Client: The target is methylated-DNA--protein-cysteine methyltransferase from Polyangiaceae.

Target sequence: MGARGRKEWVVSTALGPLRLRWSEQGLTGIRLLEEDEQTAGAMAATGATSTTSRPRDAHDEEVPDFVREAAARLAQHVAGEPQDLTGIPLDMRGLPDFHVQIYEAARRVGPGQTTTYGELAKQVGAPGSARAVGQAMAKNPFIVVMPCHRVLAAGQQPGGFSAPGGLVTKERLLRLEGAHMGPQQLTLLR

Starting minibinder: MKTFEELIADLRRALGDVVERVGDDALAKMFLGHLDIVEHGDFTREERYFYANMQKNQILDILKDEKDPELIRDRKELERRFNRVLDFVKNN

The two are predicted to dock like this:
């Protein structure tokens, strides 16, 4: 890699600025930037304006095709055009093995489907470990792509979300995907 | 007779005890952030009740398998204080 490797890109989306990080093997992180980071991230996302110090061509040449494709799908998905996110390559090296197992299990929960912390714990051979699953979900490095918004409390349709914006973000994503949130959830959102 | 602000303060204190005993920064940020949304979110009364109840159930579900008697006690106190907030929101 002779050119300066840019391993990070901030993309404006309907959820706010998402910071994508990657390696040669896949995305290593997708994070919604916090308010102060959103100001810095929004400036970085708009840094392609005519007054930026970086040429647009150099910036585009540094972002791999798979990252640009992932960013486009993420932006469309959160804007109300659901996308298939299961093909986006993720690099989970360096994450705890238990977290990887939980994320792989959670990733298999498709749009319009949900699961629970207890069920995920059972699937990875660790029944009775709902706190450890909750920890894995709270530390989720791949928001939206890793569908932690589809992991609900036992006997409950929706639960919280770890990204900035919390519950509103999770409910917004579930509504866009048509997941079973229950009639009470839909009525209250009206 | 406590105000909404006083009930939220009590709930936040009980949640603080739980998150301190759990000792996990990621869970602490998640739980406390969602309580901030319950308190400050731009909600109707029915929406606030719904979201507060969801957050109660999520926290209890995440901690449902805990065996530490002190954590179980803190979790039960947390549930009681959530219910006081929910009752207030339901009736006001």
């Amino acid at each position: 890699m002779g050119a300066r490797g840019r391993k990070e890109w901030v993309v404006s989306t309907a959820l706010g600025p998402l910071r994508l990080r990657w390696s040669e093997q896949g995305l290593t992180g997708i994070r919604l930037l916090e308010e102060d980071e959103q100001t810095a991230g929004a400036m970085a996302a708009t840094g392609a304006t005519s007054t930026t110090s970086r040429p647009r061509d150099a910036h585009d040449e540094e972002v791999p095709d798979f990252v640009r494709e992932a960013a486009a799908r993420l932006a469309q998905h959160v804007a109300g055009e659901p996308q298939d996110l299961t093909g986006i390559p993720l690099d989970m090296r360096g994450l705890p093995d238990f977290h990887v197992q939980i994320y792989e299990a959670a990733r298999r929960v498709g749009p319009g489907q949900t699961t629970t912390y207890g069920e995920l714990a059972k699937q990875v051979g660790a029944p009775g470990s709902a706190r450890a699953v909750g920890q894995a979900m709270a530390k989720n490095p791949f928001i939206v792509v890793m569908p932690c918004h589809r992991v609900l409390a036992a006997g409950q349709q929706p639960g919280g979300f770890s990204a900035p914006g919390g519950l509103v973000t999770k409910e917004r994503l579930l509504r866009l995907e048509g997941a079973h949130m229950g009639p009470q959830q839909l009525t209250l959102l009206r | 007779m406590k105000t909404f602000e006083e009930l939220i303060a009590d709930l936040r204190r009980a949640l603080g005890d739980v998150v301190e005993r759990v000792g996990d920064d990621a869970l602490a940020k998640m739980f406390l952030g969602h309580l901030d949304i319950v308190e400050h979110g731009d909600f109707t009364r029915e929406e606030r009740y719904f979201y507060a109840n969801m957050q109660k159930n999520q926290i209890l579900d995440i901690l449902k398998d805990e065996k530490d008697p002190e954590l179980i006690r803190d979790r039960k106190e947390l549930e009681r204080r959530f219910n006081r907030v929910l009752d207030f929101v339901k009736n006001n």

Consultant: Every structure and binding outcome here is a computational prediction, not a measurement.

Client: In the binder, Q55 has no steady target contact, while E66 lies against target R131 and forms a salt bridge with it. How does Q55L/E66D change affinity?

Consultant: It is predicted to raise it greatly, making this mutant the baseline. The shorter D66 keeps the salt bridge, and L55 finds no partner. The binder shifts, bringing its H34 against target L167, and its F43 and Y51 against target V168. That reseating may explain the gain, but neither substitution can be credited alone.

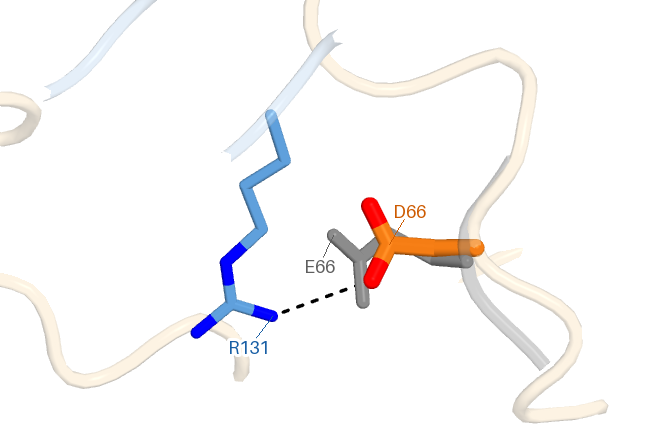
E66D beside target R131, with the old side chain gray, the new one orange and target residues blue. Each close-up shows one of several predicted models, with close polar atoms joined by dashes; the text counts only contacts that most of the models share.

Client: Binder H34 now touches target F161, G166 and L167; Y49 has no lasting contact. Is binding gained or reduced with H34Q/Y49W?

Consultant: Gained, in the prediction, and both substitutions carry forward. Q34 stays against target L167 and hydrogen-bonds to the F161 backbone. A flexible amide may suit this loop better than a ring, although W49, still without a partner, could contribute indirectly.

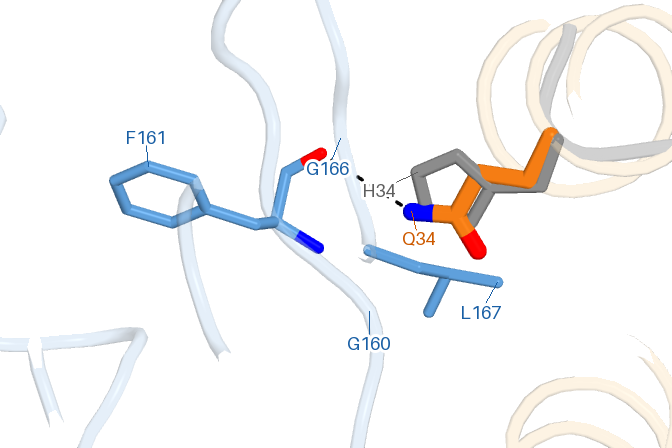
H34Q with target G160, F161, G166 and L167.

Client: Binder D24 hydrogen-bonds to target Q135, and D61 rests on target A153 and A154, bonding to the latter's backbone. Assume D24T/D61F is introduced. Is binding predicted to drop?

Consultant: Yes, predicted to drop sharply, so the baseline stands. No reliable bound arrangement emerges. Phenylalanine's side chain cannot make aspartate's backbone hydrogen bond, which is one plausible cause.

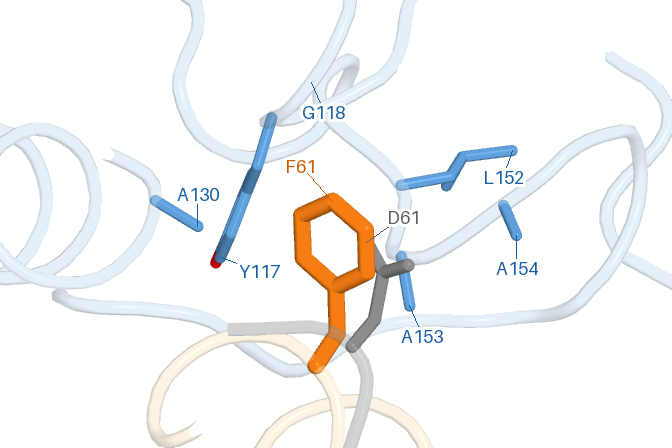
D61F near target Y117, L152, A153 and A154.

Client: How does D24N/N53E alter recognition? It changes that same partner of target Q135, plus a binder position without steady contact.

Consultant: Predicted recognition worsens greatly, and the mutant is set aside. N24 still touches target Q135 but loses the hydrogen bond. The neutral amide may be a poorer acceptor here, though E53 adds a charge that could matter even without a contact.

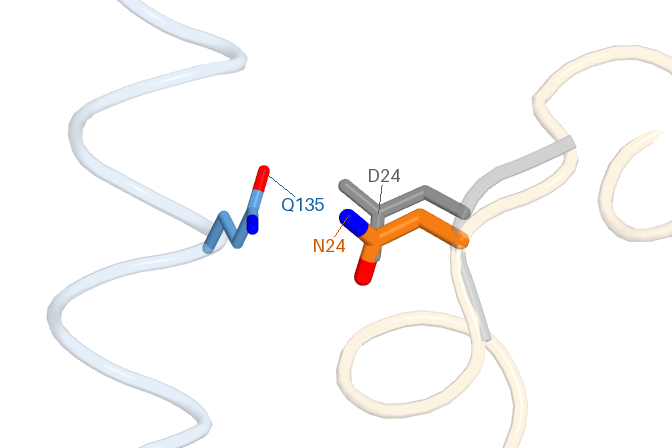
D24N beside target Q135.

Client: Binder E46 has no steady partner, while D61 holds the target's A154 backbone. Does E46I/D61K make this a weaker binder?

Consultant: Yes, it is expected to be much weaker, so the baseline stays. Its placement is too uncertain to read contacts. Lysine reverses the charge at 61 and cannot accept a hydrogen bond, which may undo that attachment, but E46I could share the blame.

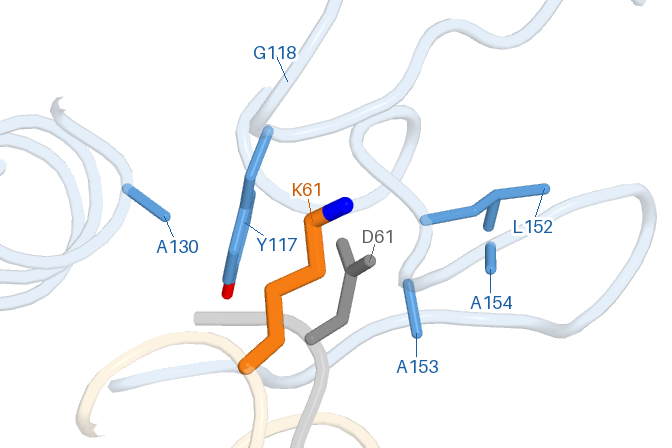
D61K near target Y117, L152, A153 and A154.

Client: Binder D24 bonds to target Q135, and D66 pairs with target R131. Does the D24E/D66A mutant lose affinity?

Consultant: Yes, predicted affinity is lost, and neither substitution is kept. The longer E24 forms a salt bridge with target R131 but touches Q135 without the hydrogen bond. A66 loses contact, while binder M54 reaches target G159. Apparently the new interactions do not repay the two polar links surrendered.

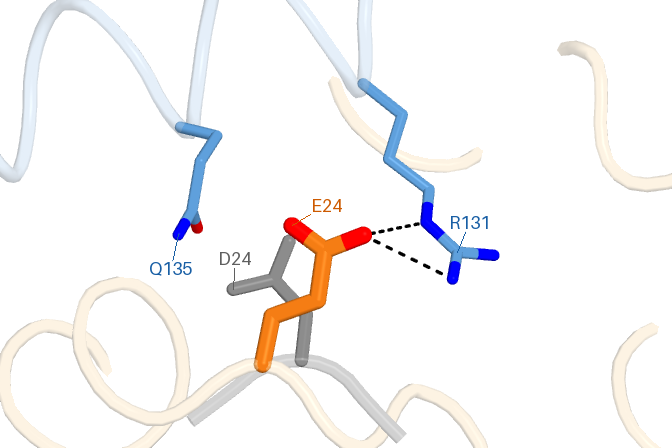
D24E with target R131 and Q135.

Client: Binder L27 nestles against target R131, G134 and Q135, and L63 also leans on R131. How does L27Y/L63Q change affinity?

Consultant: The prediction lowers it steeply, leaving the baseline in place. Y27 retains only target Q135, and Q63 disengages, although binder E47 meets target P183. The leucines probably fit along this helix and the arginine's hydrocarbon stem better than bulkier or more polar replacements.

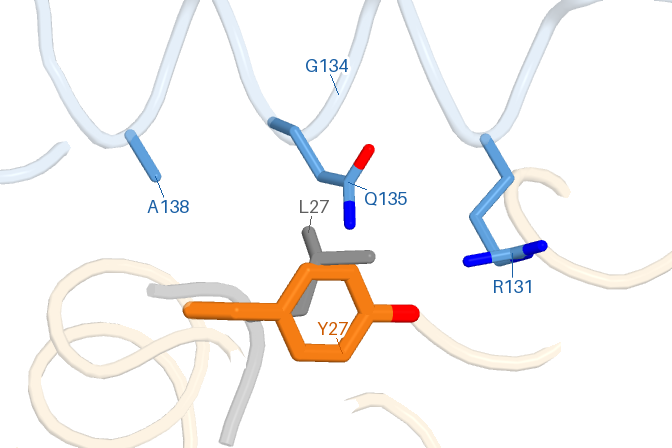
L27Y with target R131, G134, Q135 and A138.

Client: With binder L27 on that helix and Q34 on target F161 and L167, is binding gained or reduced with L27Y/Q34M?

Consultant: Computed binding is heavily reduced, so this mutant is dropped. It has no dependable pose. Tyrosine may crowd the helix, and methionine gives up the amide that bonds to the target backbone, but their effects cannot be separated.

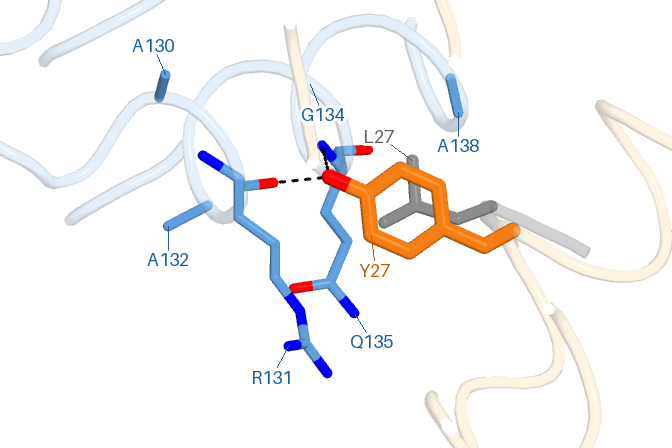
L27Y among target A130, R131, A132, G134, Q135 and A138.

Client: Binder I37 touches target G165. Assume I37E is introduced alone. Is binding predicted to drop?

Consultant: No, it's predicted to rise, and this becomes the baseline. E37 lies against target G166 and L167 and hydrogen-bonds to the backbones of L167 and V168. These begin a helix, where exposed backbone NH groups likely welcome a carboxylate. Binder M54 also gains contact with target G159 and G160, and binder Q58 with target F161.

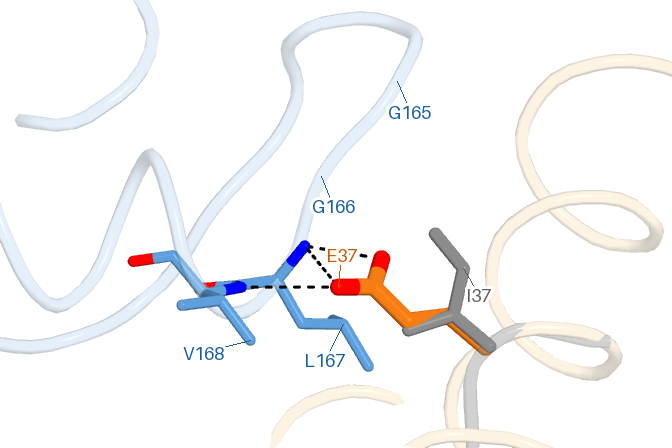
I37E with target G165, G166, L167 and V168.

Client: Binder D74 and R75, in the fourth helix, make no steady target contact. How does D74Y/R75M alter recognition?

Consultant: Modelled recognition is essentially unchanged, and the baseline is retained. Neither new side chain engages the target, which probably explains the indifference.

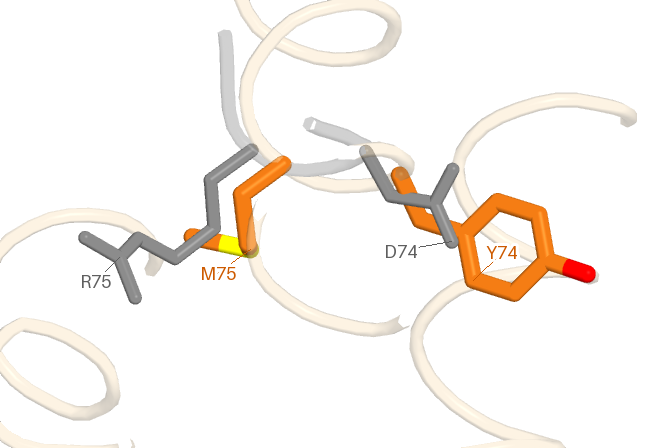
D74Y/R75M, with no target residue near enough to draw.

Client: Binder F50 rests on target M181 and Q185, and D24 still bonds to target Q135. Does D24N/F50I make a weaker binder?

Consultant: Yes, weaker by prediction, so it isn't adopted. N24 again loses the hydrogen bond, and I50 contacts target L186 instead. Binder Y51 loses a hydrogen bond to target E171, and binder M54 leaves target G160. Either substitution could be responsible.

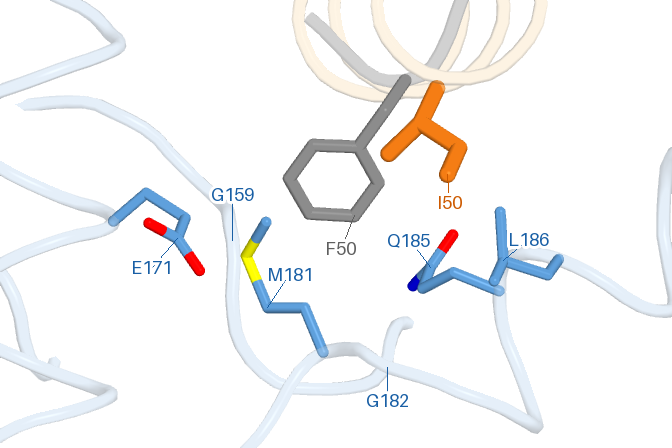
F50I near target E171, M181, Q185 and L186.

Client: Binder K64 only grazes target G118, A130 and A154, while F50 sits on target M181 and Q185. Does F50M/K64T lose affinity?

Consultant: Yes, a large loss is predicted, and the baseline holds. M50 touches target M181 and L189; T64 has no steady partner. Binder Y51 again loses its bond to target E171, while binder M54 and Q58 leave target G159 and F161, respectively. The ring at 50 may help seat this whole binder helix.

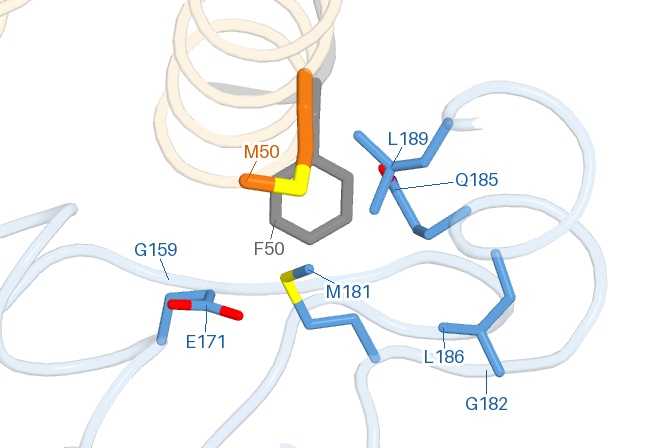
F50M near target E171, M181, Q185 and L189.

Client: Binder I62 fits against target Y117, R131 and G134, with a backbone-to-backbone hydrogen bond to R131. W49 has no regular contact. How does W49V/I62D change affinity?

Consultant: It is expected to lower it drastically, so the mutant is discarded. No trustworthy pose emerges. Putting a charge where isoleucine supplies nonpolar packing is a likely cost, though W49V may contribute.

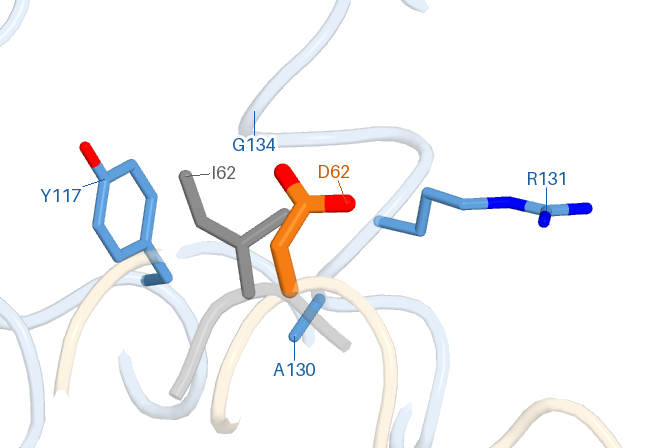
I62D with target Y117, A130, R131 and G134.

Client: Return to binder F50, on target M181 and Q185, and the lightly engaged K64. Is binding gained or reduced with F50M/K64Y?

Consultant: Predicted binding is greatly reduced, and the baseline remains. M50 moves to target L186, and Y64 finds no partner. Binder E37 gains target G165, but binder D24 and Y51 lose their hydrogen bonds, and M54 leaves target G159. The shared F50M is a suspect, although both mutants carrying it also replace K64.

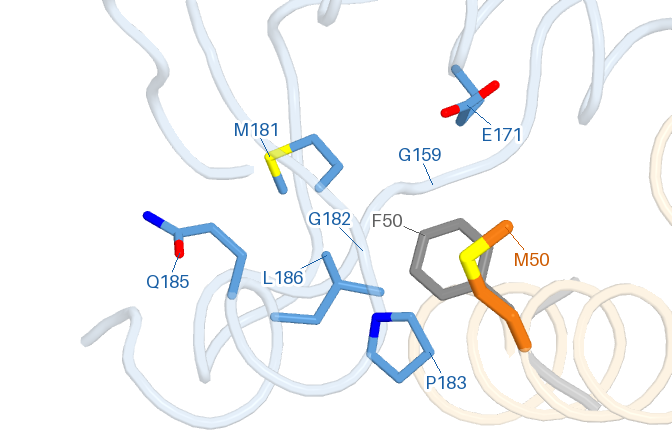
F50M near target E171, M181, P183, Q185 and L186.

Client: Assume D24S alone replaces the binder aspartate bonded to target Q135. Is binding predicted to drop?

Consultant: No, it's predicted to stay about level, and the baseline keeps D24. S24 preserves both the contact and the hydrogen bond with target Q135, though binder Q58 loses its packing against target F161. This suggests the bond matters more than the charge.

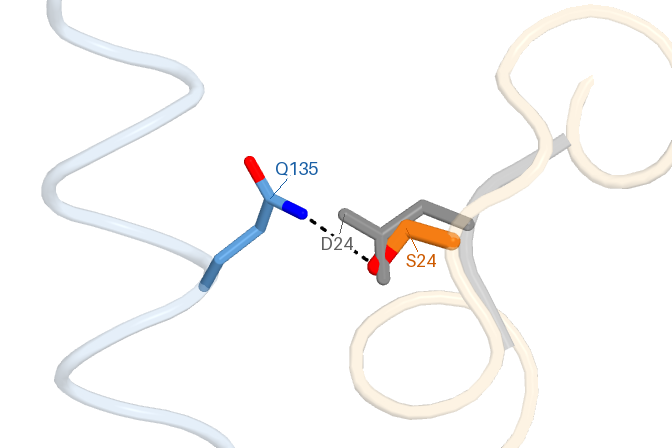
D24S beside target Q135.

Client: Which design is best overall?

Consultant: The one carrying H34Q/I37E/Y49W/Q55L/E66D. It is predicted to bind far better than the start, with a confidently modelled interface.

Final sequence: MKTFEELIADLRRALGDVVERVGDDALAKMFLGQLDEVEHGDFTREERWFYANMLKNQILDILKDDKDPELIRDRKELERRFNRVLDFVKNN

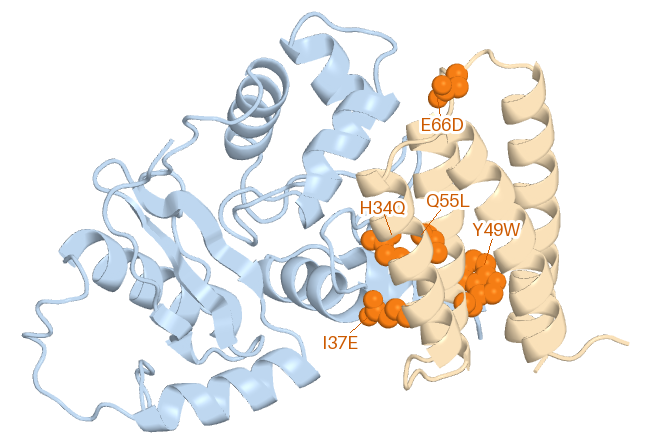
The final complex, with the target pale blue, the binder pale orange and side chains that differ from the start as orange spheres.

Client: What does this target want from a binder?

Consultant: The predictions favor nonpolar binder residues L27, I62 and L63 around target R131, with D66 supplying a salt bridge. They favor aromatic F50 against target M181 and Q185, and Y51 bonded to target E171.

They also favor well-placed hydrogen bonds: aspartate or serine at binder 24 for target Q135, aspartate at 61 for the target's A154 backbone, and glutamate at 37 for the backbone of target L167 and V168, the only gain traced to a single substitution. Glutamine appears to suit binder 34, although in the final model binder Q58 makes the bond to target F161.

They argue against bulk at binder 27, charge at 62, losing the ring at 50, and surrendering the hydrogen bonds at 24 or 61, though each warning rests on paired substitutions.